The starting design was an antibody Fv modelled against the copper chaperone CopZ from Aquabacterium commune. Its light chain (LC) lay mainly across the target's helices, and its heavy chain (HC) reached the adjoining loops.

Target sequence: MLTLDSDMVSRFTVRNLHMNTHPKALAMNAPTQLTTHELQVKGMSCQHCVKAVTQAVLALDAQAQVGVDLPSGQVSVQTQLSREATAAAIADEGYTVVNP

Starting design: VH: DVQLQESGPSLVKPSQTLSLTCSVTGDPDSVKGLSWIRKFPGNRLEYMGYVDASDDTYYNPSLKSRISITRDTSKNQYYLDLNSVTTEDTATYYCANRSSGYWGQGTLVTVSA VL: DIVLTQSPATLSVTPGNSVSLSCRASQSVERLLHWYQQKSHESPRLLIKYATTLESGIPSRFSGSGSGTDFTLSINSVETEDFGMYFCQQKYSTPQTFGGGTKLEIK

Here is the predicted structure of the unmutated complex.
């Protein structure tokens, strides 16, 4: 299920964070595959919940892009994290991920 | 800021149901989900399950249909029921705030004839 | 179930010295690994979230590293209040599981 080549991502990401914060893939970057995960999340009722979900994902991938549609409970995460890790991070904040 | 306190019997006989209460004080609205964890003699920890703010539950398959975790929001209490206990269920039982990693003080339950 | 193996089982140290504690997972848990401290007659206290993130209120002498299957908790300049049990926990896959613990004791 993983979309990442872990040996390539680890080596380049550390150096690039020190020198350059642009998220754009460079030829020298490991082949970091960004995947969008569409998750259905129950229990989010307010913007504080949106912030908690967003920060939980960013704690694992600071370059992630998180979109939350609060009325529907849909969470869209563009990230190098696996779907499993993304869902687990959100669940760890006390929310149910229906389609992990 | 939030406090968790386990309560219930310290001694239960084999084949009975172990019933524990976790009482939440201080900031009960900050608890979005409540887990039960137990520590056996010899320091082995086992995650038992949780209930969240939507009343969705998770139970460790090792406990199968013996476990039930429920809550009463009007009392800020969470409950653990473990049916058909044996001496192997002797442990210290903890409740824990799922999202913060904060644990109660724990309560020792001995299962003995 | 994912098995977490902690080593050493017991680590004796003179206060002021530094130590490292190991947690190895039977399969990758990515970074979804937490570290706890439990002192005698106390409940576990969360030290490190997601392998590396220091929990609020935890002294900076604690740090975590690793990902995948190999994780380390480091304590620089151990203090007398640091003695006790240390557990790792994976939250990647259900059931969540804990390591068997490392006892940190005074040399």

Residues are numbered sequentially along each chain, and those without an HC or LC label belong to the target. LC L32, LC Y50 and LC Y92 rested on a mostly nonpolar patch formed by A59, L60, A85 and A88. Beside it, LC K91 and LC K49 made salt bridges to D92 and E93, while HC D52 and HC D56 hydrogen-bonded to T96 in a loop. All structures and all shifts in binding were computed, and none was checked by experiment.

The first design combined LC L32Y and LC Y50M. The leucine had packed against L60, A85 and A88, while the tyrosine had covered A59 and L60 and hydrogen-bonded to D92. The pair was strongly disfavored by the calculation, and the starting design remained the baseline. No reliable binding pose emerged. Disturbing both residues over L60 may have spoiled the fit, but neither change could be blamed alone.

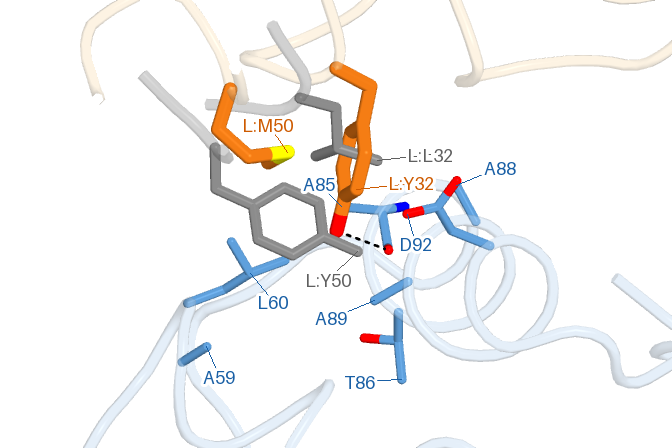
LC L32Y and LC Y50M near A59, L60, A85, A88 and D92, with old side chains in gray, new ones in orange and target residues in blue. Here and below, any dashes link polar atoms that lie close in one sampled model; the description keeps to bonds found in a majority of the models.

LC E30Y replaced a CDR-L1 glutamate that hydrogen-bonded to S82. Predicted affinity fell, and the glutamate stayed. The tyrosine kept the bond and leaned on A85, while LC L32 moved from A85 to A89 and LC Y50 bonded to E93. The ring may have crowded the leucine out of a better position.

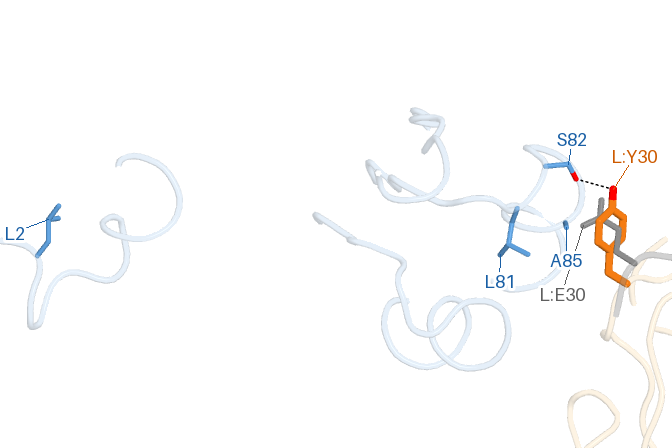
LC E30Y with L2, L81, S82 and A85.

LC T53N altered a CDR-L2 threonine that had no consistent contact with the target. Computed binding went up, and this design became the baseline. The asparagine hydrogen-bonded to the backbone of A59. Its amide extends farther than a threonine hydroxyl, which probably brought an unused backbone group within reach.

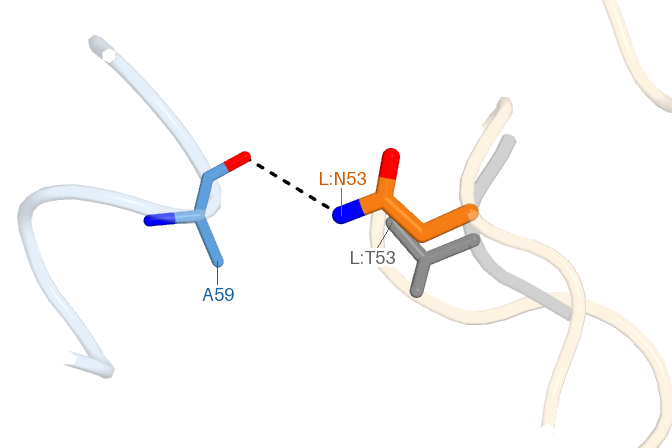
LC T53N beside A59.

Next, LC Y50R put a positive charge in place of the ring lying on A59 and L60. The modelled interface deteriorated sharply, and the change was dropped. Arginine still touched both residues and formed salt bridges with D92 and E93, but the binder shifted, with LC L32 leaving A88 and HC K32 settling against G94. The charge pairs apparently could not make up for the seating that tyrosine provided.

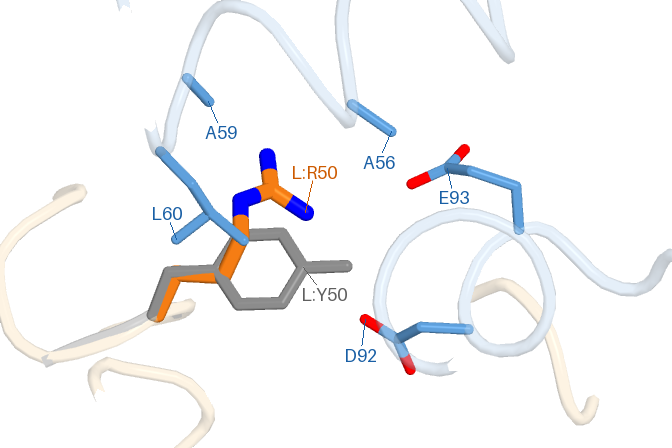
LC Y50R with A56, A59, L60, D92 and E93, the old binder superimposed on the new pose.

LC R31L exchanged a CDR-L1 arginine that lay against L60 and hydrogen-bonded to its backbone. Predicted affinity hardly moved, so the baseline stood. Leucine kept the packing without the bond, suggesting that this bond added little.

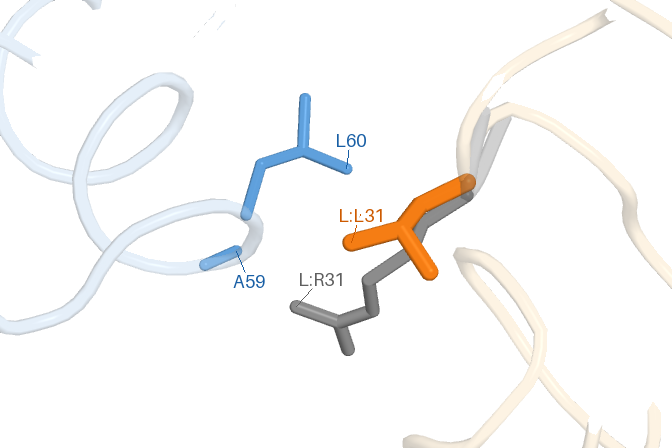
LC R31L beside A59 and L60.

LC L32W and LC Y50Q then replaced the leucine on L60, A85 and A88 and the tyrosine on A59 and L60. This design was far less likely to bind, by the model, and was set aside. Its placement on the target was too uncertain to assign contacts. Tryptophan may have been too bulky, or glutamine too polar and flexible, or both.

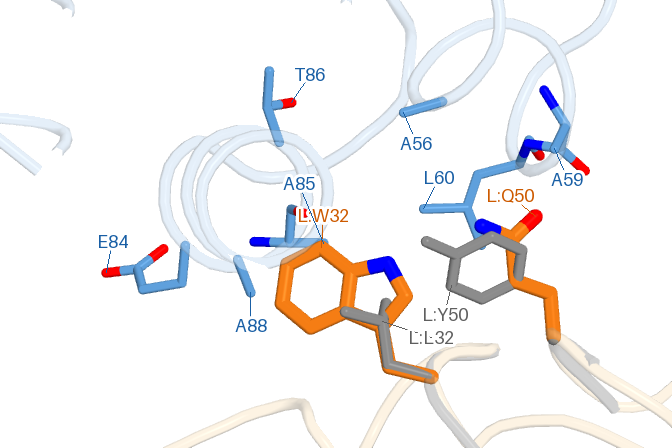
LC L32W and LC Y50Q near A59, L60, A85 and A88, the variant superimposed on the earlier design's pose.

HC D52N and LC E30Q turned two acids into amides, the first having hydrogen-bonded to T96 and the second to S82. Computed binding was essentially level, and neither change was kept. Both bonds survived, and the asparagine also packed against G94 and bonded to its backbone. Hydroxyl groups can pair with acids or amides, so the charges were probably dispensable, although opposing effects could have cancelled.

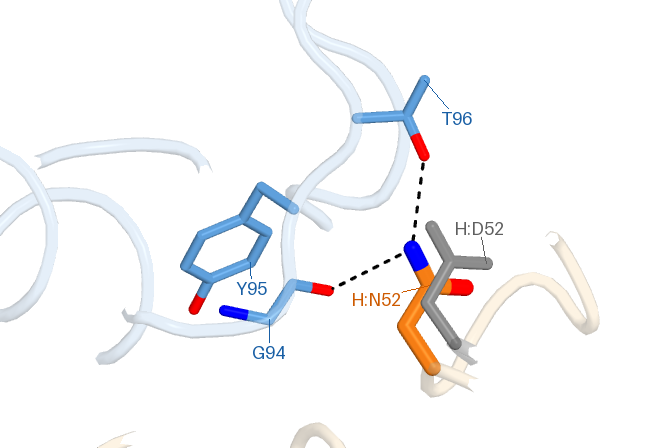
HC D52N with G94, Y95 and T96.

HC S54Y was paired with HC R98H. The CDR-H2 serine had only grazed K42 and G43, whereas the CDR-H3 arginine had hydrogen-bonded to the backbone of A91. Predicted affinity fell steeply, leaving the baseline in place. The tyrosine met G43 through packing and a backbone hydrogen bond, and LC K49 gained a salt bridge to D92, but the histidine merely brushed A91, D92 and G94. Losing the arginine's reach was a plausible cause, though it was not tested separately here.

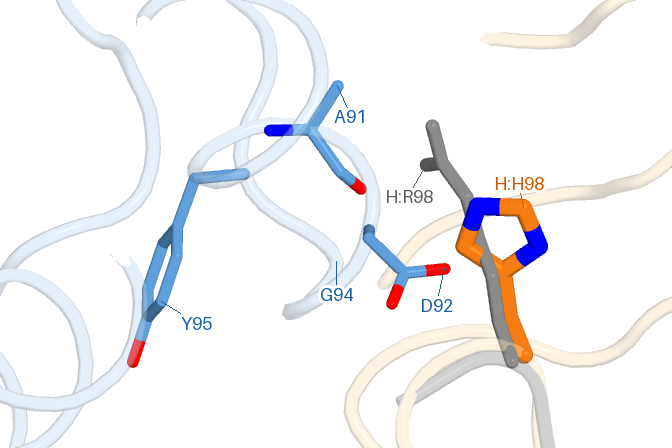
HC R98H with A91, D92, G94 and Y95.

HC R98T and LC L32F changed that same arginine at A91 together with the leucine on L60, A85 and A88. The calculation heavily disfavored the combination, and it was discarded. The model found no dependable pose. Threonine was probably too short to reach A91, and phenylalanine may have crowded the helices, but their effects could not be separated.

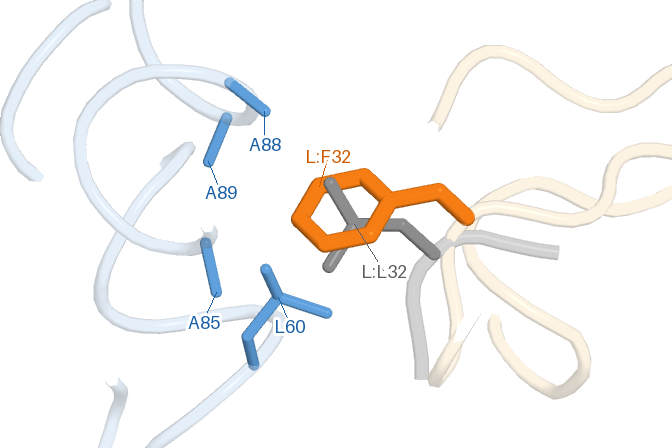
LC L32F with L60, A85, A88 and A89.

In the next design, HC D56L accompanied HC S99D. The aspartate had formed a salt bridge with K42 and both touched and hydrogen-bonded to T96, while the serine had rested against E93. Computed binding went down by a wide margin, and both original residues stayed. Leucine offered K42 and T96 only packing, and the new aspartate lay against D92 and near the like charge of E93, while HC R98 gained contact with G94. The lost attraction and the added repulsion could each have contributed.

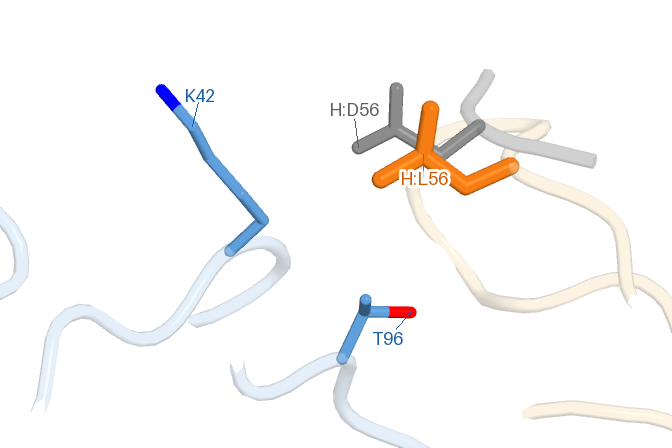
HC D56L with K42 and T96.

LC K91R replaced the CDR-L3 lysine that lay against D92 and formed a salt bridge with it. The modelled interface improved, and the change joined LC T53N in the baseline. Arginine maintained the bridge, and a backbone-to-backbone hydrogen bond appeared between HC S99 and D92. The flat guanidinium group, well shaped to meet a carboxylate, may have steadied D92 between the chains.

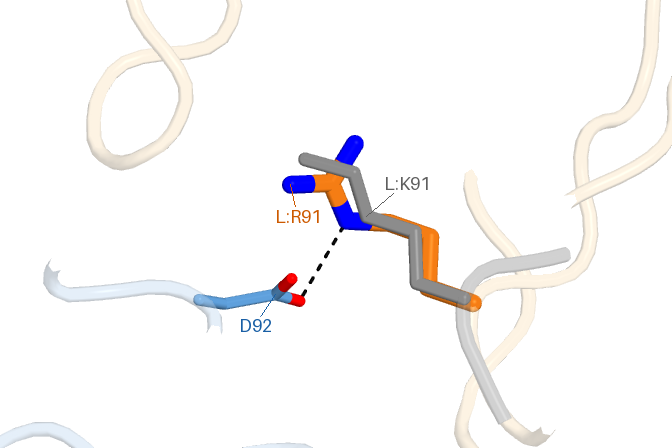
LC K91R beside D92.

LC Y50F removed only the hydroxyl from the tyrosine on A59 and L60. Predicted affinity declined, so tyrosine was retained. Phenylalanine held L60 but lost A59, and LC Y92 came away from A85, although HC R98 picked up G94. The hydroxyl may have helped position the ring, perhaps through the bond to D92 seen in some of the models.

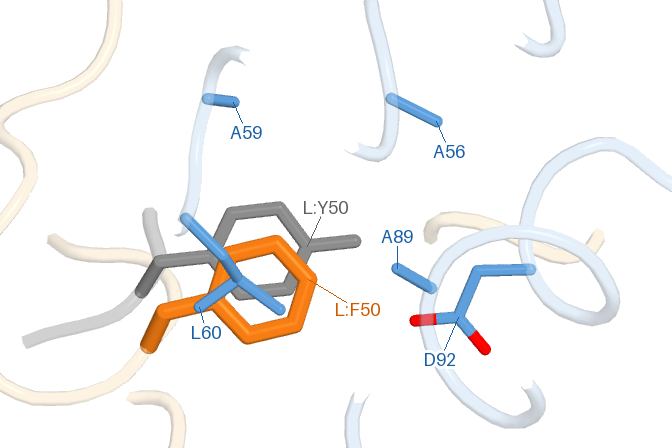
LC Y50F with A56, A59, L60, A89 and D92.

LC Y92L and LC Q96N were made together in CDR-L3, where the tyrosine had packed against E84 and A85 and the glutamine had hydrogen-bonded to D92. The design was favored by the calculation, and both changes entered the baseline. Leucine covered the same residues, while the shorter asparagine made no lasting target contact. The contacts did not explain the gain, and neither change could be credited alone.

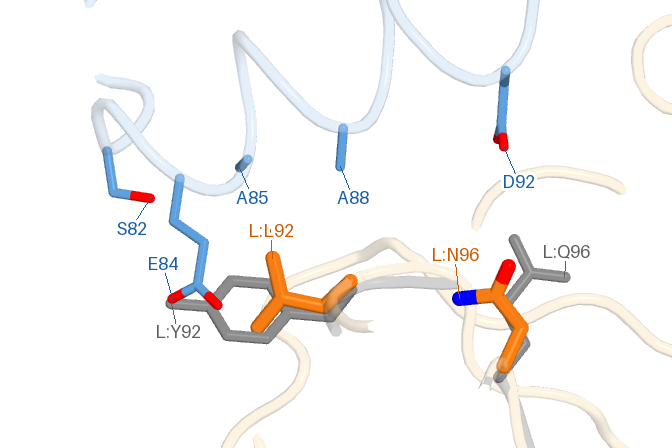
LC Y92L and LC Q96N with S82, E84, A85, A88 and D92.

HC K32R came with LC R31Q. The CDR-H1 lysine had by then only skimmed E93, G94 and Y95, while the LC arginine still packed against L60 and bonded to its backbone. The model judged binding about as likely as before, and the pair was not adopted. The new arginine engaged the charge and backbone of E93 and both touched and hydrogen-bonded to Y95, whereas the glutamine scarcely reached L60. Either the effects offset each other or neither mattered much.

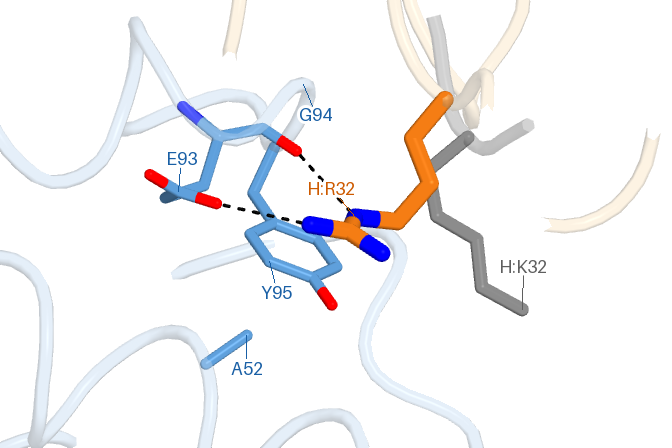
HC K32R with A52, E93, G94 and Y95.

HC R98Y, made alone, replaced the arginine that bonded to the A91 backbone and now also formed a salt bridge with D92. Computed binding went down, and the arginine stayed. Tyrosine packed against A91 and G94 without either polar interaction. CDR-H2 loosened too, as HC D52 and HC A53 lost G94 and HC D56 lost its packing on T96. Together with the histidine and threonine designs, this suggested a need for a long, positive hydrogen-bond donor.

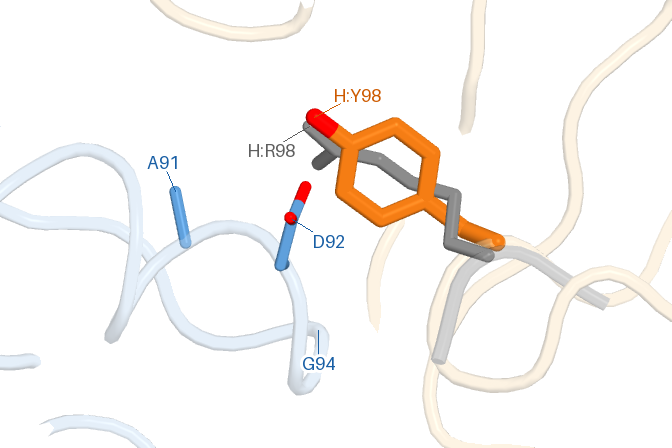
HC R98Y with A91, D92 and G94.

LC R31Y put a ring in place of the arginine that touched L60 and bonded to its backbone. Predicted affinity was little changed, and the baseline was kept. Tyrosine made only glancing contact with L60. As with leucine and glutamine, giving up the bond carried no evident cost, implying a tolerant position.

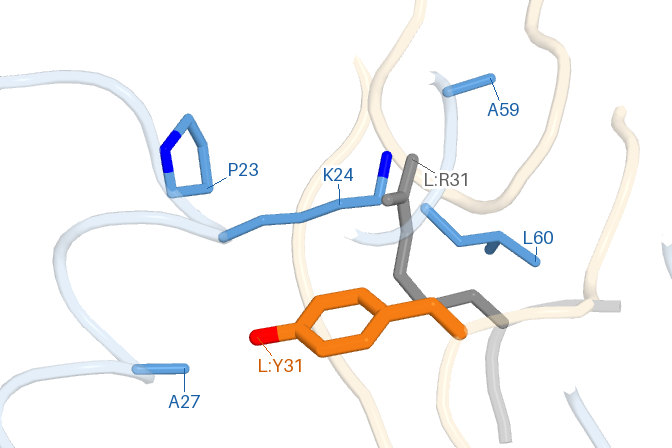
LC R31Y with P23, K24, A27, A59 and L60.

The best design overall carried LC T53N, LC K91R, LC Y92L and LC Q96N. Its interface was modelled with confidence, and the calculation favored it strongly over the start.

Final design: VH: DVQLQESGPSLVKPSQTLSLTCSVTGDPDSVKGLSWIRKFPGNRLEYMGYVDASDDTYYNPSLKSRISITRDTSKNQYYLDLNSVTTEDTATYYCANRSSGYWGQGTLVTVSA VL: DIVLTQSPATLSVTPGNSVSLSCRASQSVERLLHWYQQKSHESPRLLIKYATNLESGIPSRFSGSGSGTDFTLSINSVETEDFGMYFCQQRLSTPNTFGGGTKLEIK

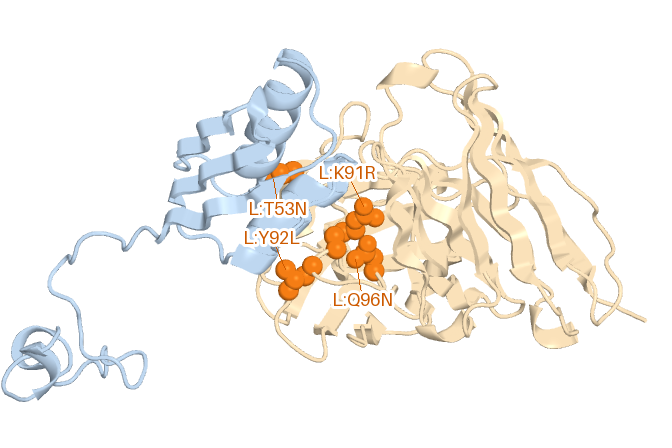
The whole final complex, with the target in pale blue, the binder in pale orange and side chains differing from the start as orange spheres.

The predictions favored a binder that covered the nonpolar helical patch closely and surrounded D92 with complementary groups. On the patch, they preferred tyrosine at LC 50 against A59 and L60, leucine at LC 32 against L60 and A85, and asparagine at LC 53 to reach the A59 backbone. At D92 they favored arginine at both LC 91 and HC 98, the latter also bonding to the A91 backbone. Leucine at LC 92, over E84 and A85, was supported only together with asparagine at LC 96. The best model also kept aspartate at HC 56 for K42 and T96, and hydrogen-bonding side chains at HC 52 and LC 30 for T96 and S82, while LC 31 accepted varied chemistry.

The calculations argued against replacing LC Y50 or HC R98, and against tyrosine at LC 30. On the weaker evidence of paired changes, they also discouraged aromatic rings at LC 32, leucine at HC 56 and an acid at HC 99 beside E93. Extra contacts, even salt bridges, were not favored when they came with a disturbed fit elsewhere.